The target is the resolvase HTH domain-containing protein of a Candidatus Hydrothermarchaeota archaeon.

Target sequence: MHFSKYISKREAEEIAKSKIKKISLTPTAHKQTPDKTIRFLKEKGIEIEVLQRRGRPRKLGKEEITKIMAARQEGLSFYRISKMLNIPKSTIFDYYKRNKHLKINNEEIEEIKVKEAKKLFEKIITNSSNEKIKQLAIEGIRANSQEDIEFILRGIISYIN

Starting sequence of the 65-residue minibinder: SSESESEAILRSVLRRFYRFERGDPELAERAARASREELKELATSFLGSGDFLAFIRALMEVVEQ

In silico complex, binder last:
């Protein structure tokens, strides 16, 4: 159970009567909660953790943030970006909100698209039993533009059964 | 005849995208009924669109299986 506002005496008493064994508070909520309320909860055996948000926050590097912003500029939903990067949607939204003035130029967007497509081609080379699809993927590793990637991908799609 | 696993994944991605991202249930239903060849045509249309990155992810999932 997570608190972004101070915990009142009444709320603390309800928590103590409940099955809850662990709570978390933001730093602001912890500072605003009276010391005696915090002591009461601890005396009742309730573990208290101070967190900026629910759960441990994920730290994203510049590369992931750039991918989030580029994908959003390209019109992907937060759900799709979450699936693409394997990052929780709430984390995606939080970083988007923090960086929403960051503009990714078209050249950077193309570089990201080419890089992601090359990851796909590497997986194809490793995993596919279809020699024609593998040959196309090998050619795709050398691609330098979105246009070249699209040409290769059209060929690969034609061989999907 | 039976639908391959890769075809099923591609169909599922297209159906969900049209229904929830584009808000177009008619196009989602067309994807649900699409022939193998129509699915390939629809998938190709994503290559030149804002859905490129999502489409790459869908293909990666197919290849991993």
């Amino acid at each position: 159970m997570h608190f972004s506002k101070y915990i009142s005496k009444r709320e603390a008493e309800e928590i103590a009567k409940s099955k809850i064994k662990k709570i978390s508070l933001t730093p602001t909520a912890h500072k605003q909660t009276p010391d005696k309320t915090i002591r009461f909860l601890k005396e009742k055996g309730i573990e208290i953790e101070v967190l900026q948000r629910r759960g441990r926050p994920r730290k994203l590097g510049k590369e992931e943030i750039t991918k989030i912003m580029a994908a959003r500029q390209e019109g992907l939903s937060f759900y799709r970006i979450s699936k693409m990067l394997n990052i929780p949607k709430s984390t995606i939204f939080d970083y988007y909100k923090r960086n929403k003035h960051l503009k990714i130029n078209n050249e950077e967007i193309e570089e990201i698209k080419v890089k992601e497509a090359k990851k796909l081609f590497e997986k194809i080379i490793t995993n596919s039993s279809n020699e024609k699809i593998k040959q196309l993927a090998i050619e795709g590793i050398r691609a330098n533009s979105q246009e070249d990637i699209e040409f290769i991908l059209r060929g690969i799609i034609s061989y999907i059964n | 005849s039976s639908e391959s696993e890769s075809e099923a994944i591609l169909r599922s991605v297209l159906r969900r995208f049209y229904r929830f991202e584009r808000g177009d249930p008619e196009l989602a239903e067309r994807a649900a009924r699409a022939s193998r060849e129509e699915l390939k045509e629809l998938a190709t249309s994503f290559l030149g669109s804002g859905d490129f990155l999502a489409f790459i992810r869908a293909l990666m999932e197919v290849v991993e299986q």

All structures and effects on binding described here were predicted by a model, not measured in a laboratory.

The first design carried p.Arg57Lys, in the binder's fourth helix. The starting binder, serving as the parent, could not be placed reliably on the target, so Arg57 had no known partners. Predicted target binding was preserved in the mutant. Its placement was just as uncertain, suggesting that one long, positive side chain was little different from another here. The parent was retained.

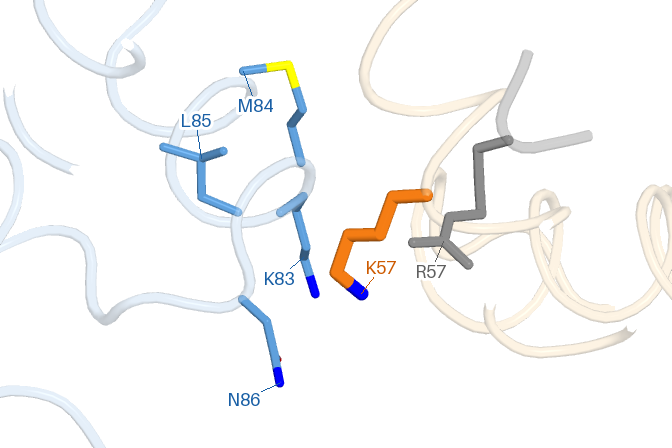
The p.Arg57Lys change beside target Lys83, Met84, Leu85 and Asn86, with the old side chain gray, the new one orange and target residues blue. Dashes in these pictures mark polar contacts in a single prediction; the text follows the consensus of the predictions, so the two can differ.

The change p.Leu53Tyr replaced another fourth-helix residue with no assignable contacts. This variant was predicted to be a worse binder than the parent and was dropped. Tyrosine is bulkier and more polar than leucine, but without a dependable model of the complex, the cause remained open.

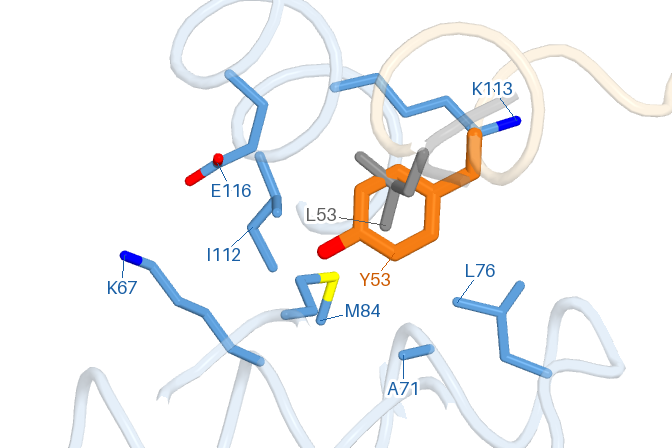
The p.Leu53Tyr change with target Ala71, Leu76, Lys113 and Glu116.

Next, p.Glu7Tyr/p.Ala54Ser/p.Arg57Asp altered one residue in the first helix and two in the fourth, none with established partners. The variant was expected to leave the binder about as able to bind the target as before. Contacts could now be read, however. Tyr7 lay against target Ile160 and Asn161 and hydrogen-bonded to the Ile160 backbone, while Ser54 grazed target Leu76 and Arg80. Asp57 formed a salt bridge with target Arg80 and touched Met84. These plausible interactions brought no net gain, and the parent stayed.

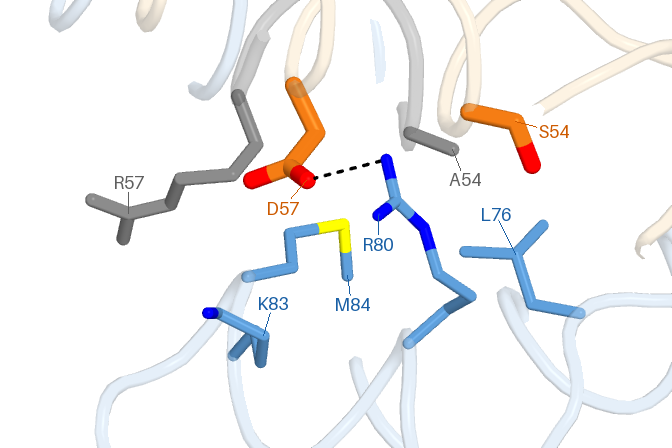
The p.Arg57Asp and p.Ala54Ser changes with target Leu76, Arg80, Lys83 and Met84.

In p.Glu21Ile/p.Phe55Tyr/p.Ile56Val, the first helix lost a charge, while the fourth gained a hydroxyl and lost a methyl group. The original residues' contacts were unknown. Modelled target binding was diminished, and the mutant was discarded. It had no settled position on the target either, so neither contacts nor any single change could account for the loss.

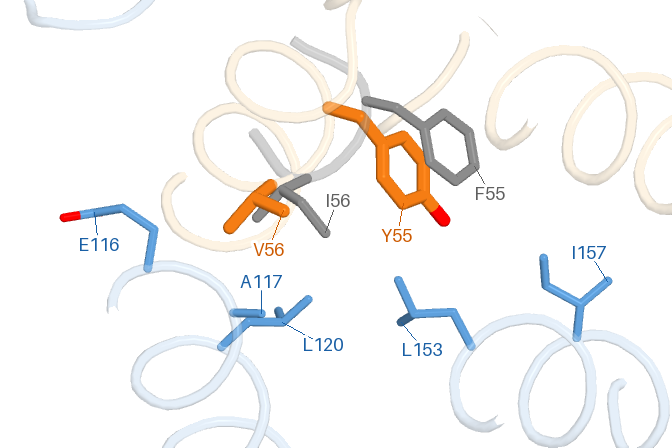
The p.Ile56Val and p.Phe55Tyr changes with target Glu116, Ala117, Leu120, Leu153 and Ile157.

The change p.Gly48His added a side chain to the third helix, where the glycine had no identifiable partner. The variant was computed to bind the target less well than the parent and was set aside. A histidine ring may have been hard to accommodate, but the binder's placement remained too uncertain to tell.

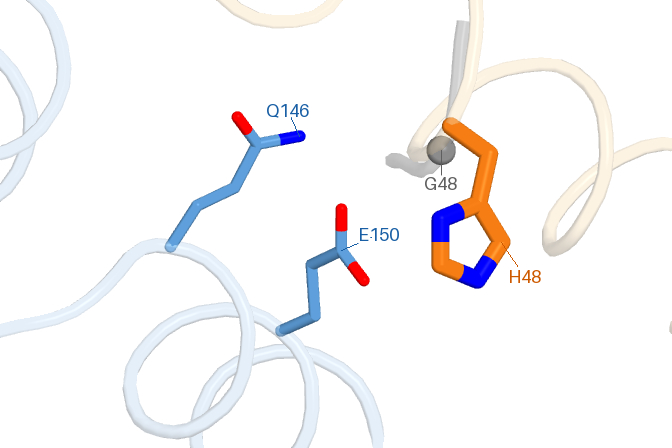
The p.Gly48His change near target Gln146 and Glu150.

The design p.Arg57Met returned to the fourth-helix arginine, whose contacts were still undefined. The variant was predicted to leave the binder better able to bind the target. The complex was now well defined, with Met57 resting on target Met84. A flexible, uncharged side chain probably suited this hydrophobic neighbor, and it avoided bringing positive charge toward target Arg80. That reading fitted the lack of gain with lysine or with the aspartate-containing design. This variant became the parent.

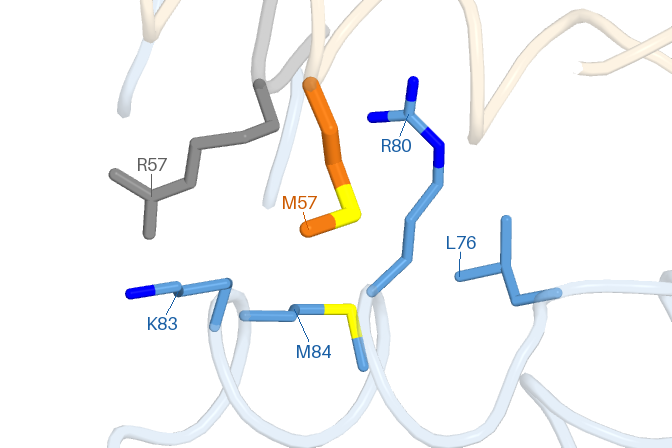
The p.Arg57Met change with target Leu76, Arg80, Lys83 and Met84.

The design p.Glu21Asp/p.Phe52Ile/p.Glu64Asp shortened two acids and replaced an aromatic ring. Glu21, in the first helix, had formed a salt bridge with target Arg80, and Glu64, at the end of the fourth, with target Lys123. Phe52 had sat among target Lys113, Gln146, Ile149, Glu150 and Leu153. Predicted binding was greatly enhanced. Both aspartates kept their salt bridges, Asp21 added a hydrogen bond to target Ser77, and Ile52 retained the ring's neighbors. Elsewhere, binder Arg16 and Phe20 engaged target Tyr79, and binder Leu53 reached target Ala71. Smaller side chains may have let the binder settle closer, although no one change could be credited. All three were carried forward.

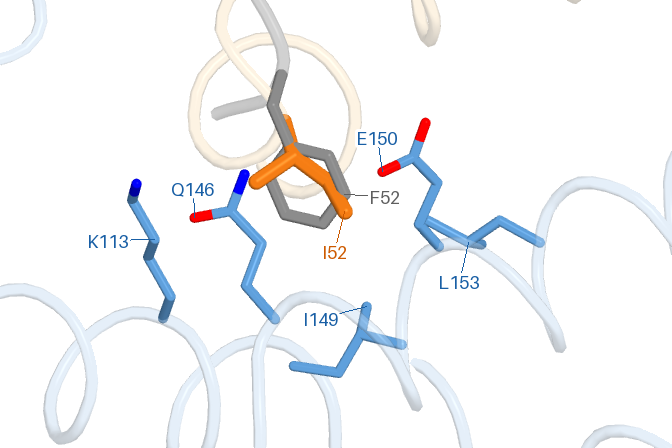
The p.Phe52Ile change among target Lys113, Gln146, Ile149, Glu150 and Leu153.

The changes p.Leu47Phe/p.Ala54Met/p.Met60Trp enlarged three side chains. Leu47, in the third helix, had contacted target Leu153, Arg154 and Ile157. In the fourth, Ala54 had touched target Leu76, and Met60 had lain along target Lys119, Leu120 and Lys123. The variant was predicted to be a far worse binder than the parent and was rejected. The model could no longer position it reliably. Crowding of a close-fitting surface was a likely cause, though the responsible change was not isolated.

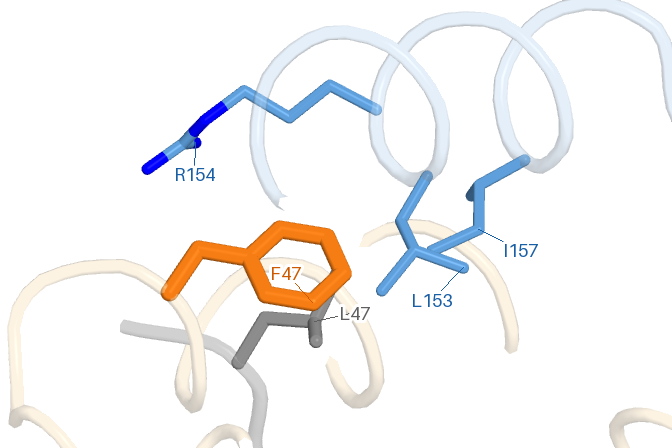
The p.Leu47Phe change with target Leu153, Arg154 and Ile157.

The design p.Asp21Tyr/p.Asp51His/p.Val63Trp introduced three rings. Asp21 had bonded to target Ser77 and Arg80; in the fourth helix, Asp51 had lacked a consistent partner and Val63 had touched target Lys123. The variant was expected to leave the binder much less able to bind. Tyr21 hydrogen-bonded to target Arg80, His51 to the backbone of target Glu74, and Trp63 lay on target Leu120 and Ile124. However, the salt bridge at position 21 and the hold of binder Arg16 and Phe20 on target Tyr79 were gone, and Arg16 now approached the like-charged target Arg80. These losses apparently outweighed the new contacts, and the parent was kept.

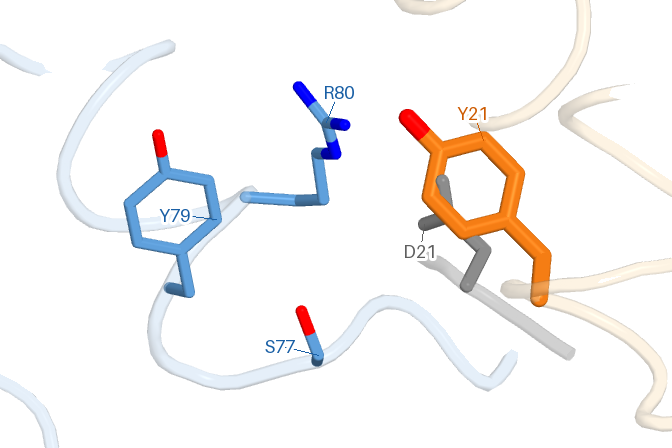
The p.Asp21Tyr change with target Ser77, Tyr79 and Arg80.

The change p.Arg36Leu replaced a third-helix residue that had touched the target's terminal Asn161. Computed binding was diminished, so the mutant was not kept. Leu36 contacted target Ile160 as well as Asn161, but the hydrogen bonds from binder Glu5, Arg16 and Asp21 to target Ser129, Tyr79 and Ser77, respectively, disappeared. Arginine's length or charge may have helped to set the angle of the whole binder.

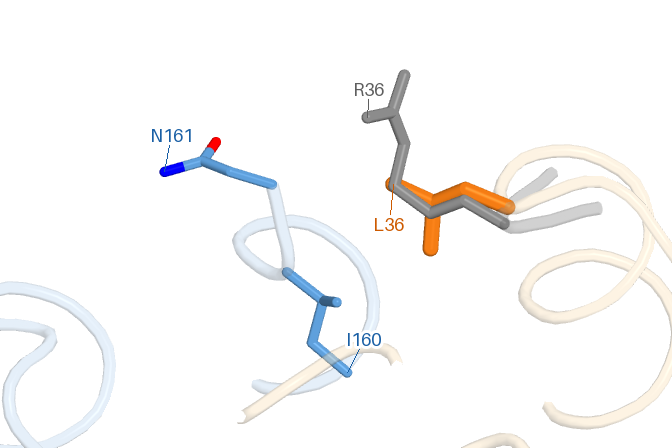
The p.Arg36Leu change beside target Ile160 and Asn161.

In p.Phe20Leu, the first helix gave up the ring that had rested on target Tyr79. The variant was modelled as a far worse binder than the parent and was discarded. Leu20 made no lasting contact with the target. Although still hydrophobic, it probably lacked the reach and flat face needed to meet the tyrosine.

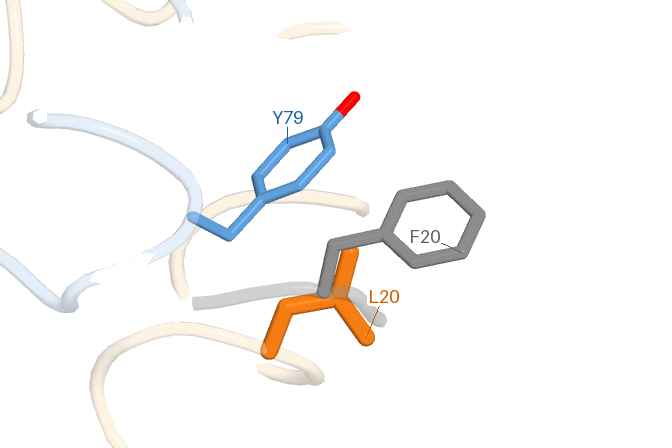
The p.Phe20Leu change next to target Tyr79.

The change p.Ile56Lys affected a fourth-helix residue that had nestled against target Glu116, Ala117 and Leu120. It was predicted to leave the binder far less able to bind, and the parent stood. No dependable arrangement of the complex remained. Although target Glu116 offered an opposite charge, burying a lysine beside alanine and leucine was probably too costly.

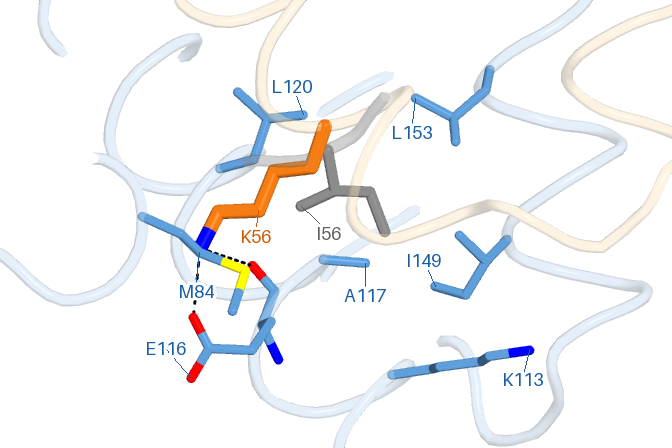
The p.Ile56Lys change with target Glu116, Ala117, Leu120, Ile149 and Leu153.

The design p.Leu27Met/p.Thr44Arg/p.Val63Ile spanned three helices. Leu27, in the second, had made no regular target contact; Thr44, in the third, had brushed target Arg154 and Ile157; and Val63 had touched target Lys123. Predicted binding was enhanced. Met27 still lacked a partner, Arg44 only skimmed the same residues plus target Ser158, and Ile63 now met target Asn127. The slightly larger residue at position 63 may have fitted the interface edge better, but the contacts did not clearly explain the gain. All three changes entered the new parent.

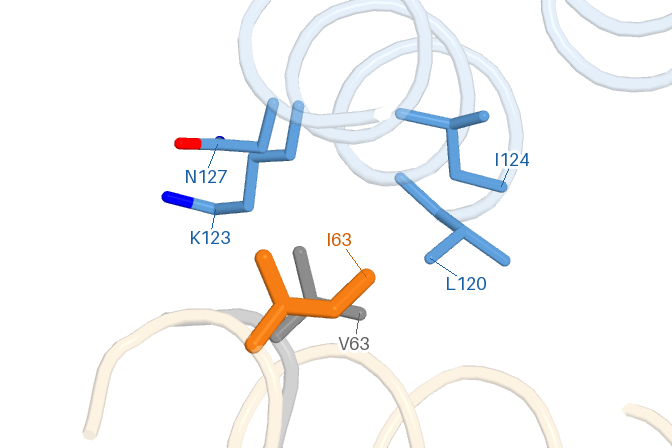
The p.Val63Ile change with target Leu120, Lys123, Ile124 and Asn127.

Next came p.Arg36Gln/p.Leu53Met/p.Ile56Thr. In this parent, Arg36 had touched target Ile160 and hydrogen-bonded to the Asn161 backbone. Leu53 had contacted target Leu76, Lys113 and Glu116, and Ile56 target Glu116, Ala117 and Leu120. The variant was expected to be a worse binder than the parent and was dropped. Gln36 kept the arginine's contacts, but Met53 traded target Glu116 for Ala71, and Thr56 lost Glu116 too. Binder Ile52 also withdrew from target Lys113 and Leu153, and binder Met60 from Glu116. The fourth helix seemed to fit more loosely, perhaps partly because threonine is smaller and more polar than isoleucine.

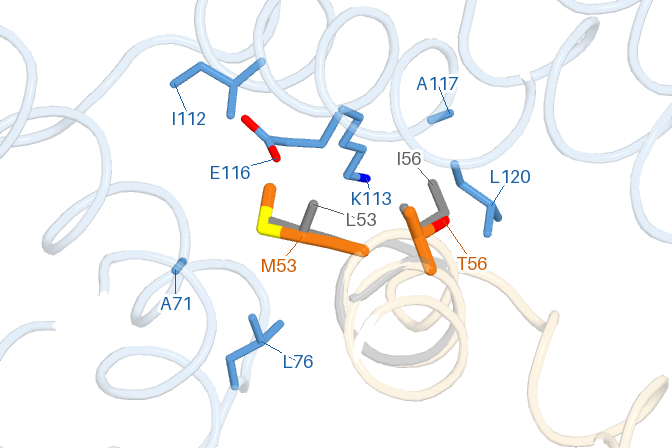
The p.Leu53Met and p.Ile56Thr changes with target Ala71, Leu76, Lys113, Glu116, Ala117 and Leu120.

The change p.Ala58Val enlarged a fourth-helix residue that had only just reached target Arg80. The binder was predicted to remain about as able to bind the target. Val58 leaned more fully on Arg80, but binder Arg16 and Glu61 lost their hydrogen bonds to target Tyr79, and binder Met60 lost target Glu116. Gain and loss may have cancelled, and the parent was retained.

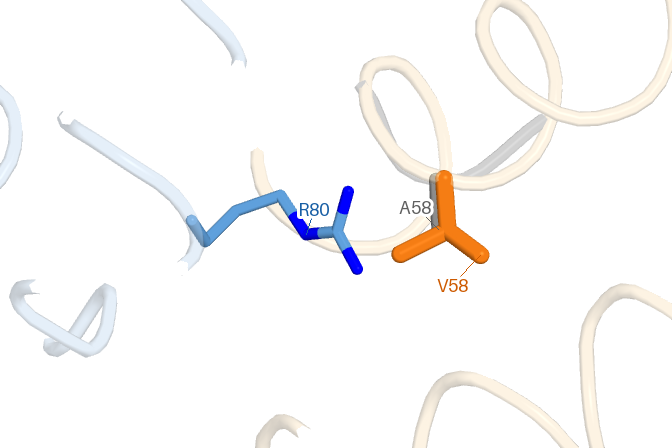
The p.Ala58Val change beside target Arg80.

In p.Arg44Ser/p.Ile52Pro/p.Asp64Glu, the old Arg44 had skimmed target Arg154, Ile157 and Ser158. Ile52 had occupied the site lined by target Lys113, Gln146, Ile149, Glu150 and Leu153, and Asp64 had paired with target Lys123. Modelled binding was sharply diminished, and the mutant was rejected. Ser44 remained marginal and Glu64 kept the salt bridge, but Pro52 reached only target Gln146 and Glu150. Binder Asp51 gained a salt bridge with target Lys113 while coming close to the like-charged target Glu74. Proline's loss of the hydrophobic partners was the likeliest cause, though it was not tested alone.

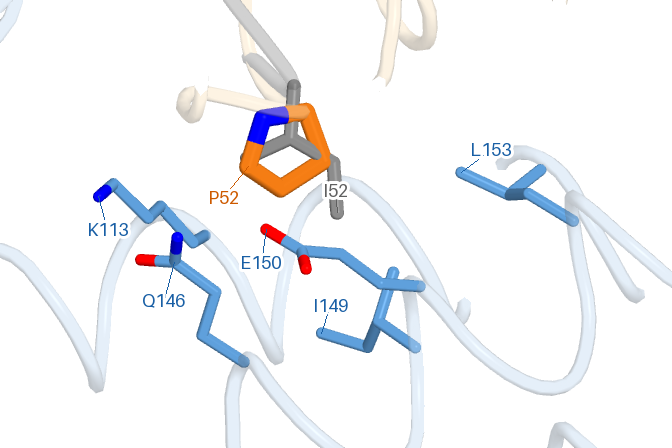
The p.Ile52Pro change among target Lys113, Gln146, Ile149, Glu150 and Leu153.

The change p.Asp21Gln neutralized the first-helix acid that had bonded to target Ser77 and Arg80. The variant was computed to be a worse binder than the parent and was not adopted. Gln21 merely grazed target Gly75, Leu76 and Arg80. Binder Arg16 and Phe20 again lost target Tyr79, and binder Ala54 lost target Leu76. Since the tyrosine-containing design had lost the same Tyr79 contacts, a short acid here probably anchored its neighbors as well.

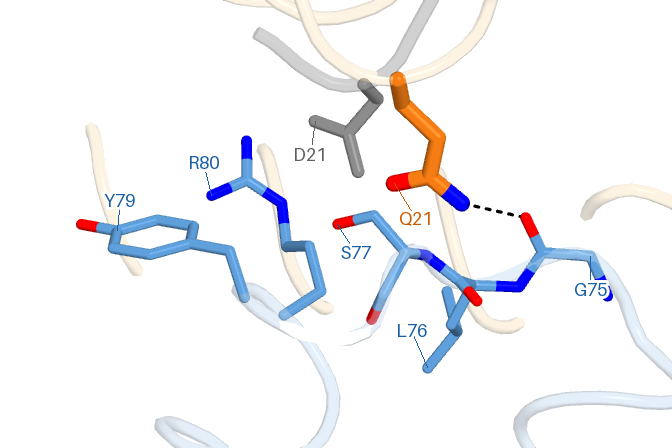
The p.Asp21Gln change with target Gly75, Leu76, Ser77, Tyr79 and Arg80.

The best design overall was p.Glu21Asp/p.Leu27Met/p.Thr44Arg/p.Phe52Ile/p.Arg57Met/p.Val63Ile/p.Glu64Asp. It had a confidently modelled interface and was predicted to bind far better than the starting binder.

Final sequence: SSESESEAILRSVLRRFYRFDRGDPEMAERAARASREELKELARSFLGSGDILAFIMALMEVIDQ

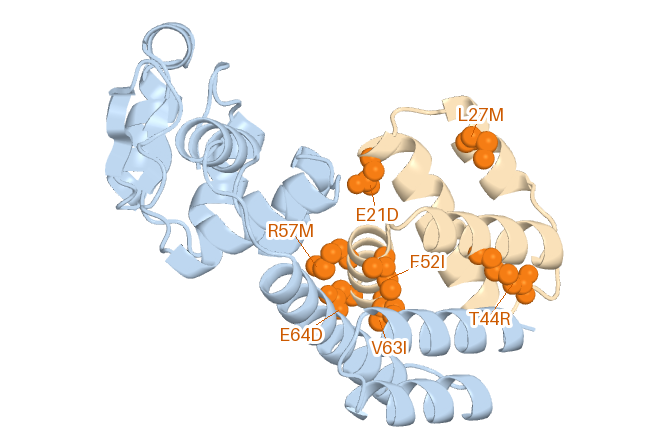
The final complex, with the target pale blue, the binder pale orange and side chains that differ from the start shown as orange spheres.

For this target, the predictions favored a binder whose fourth helix presented moderately sized hydrophobic side chains: Ile52 against target Ile149 and Leu153, Leu53 against Leu76, Ile56 against Ala117 and Leu120, Met57 against Met84, and Met60 against Leu120 and Lys123. Binder Leu47 extended this surface onto target Leu153 and Ile157. Around it, the predictions favored an aromatic ring at binder position 20 for target Tyr79, an aspartate at 21 for target Ser77 and Arg80, and an arginine at 36 near the target's C-terminus. An acid at 64 consistently paired with target Lys123.

The predictions disfavored a charge at binder position 56 and the loss of the ring at 20 or the acid at 21. Designs combining several bulkier side chains at the interface, or containing proline at 52 or threonine at 56, also fared poorly. New local contacts tended to bring no predicted benefit when established ones, especially those around target Tyr79 and Arg80, were lost.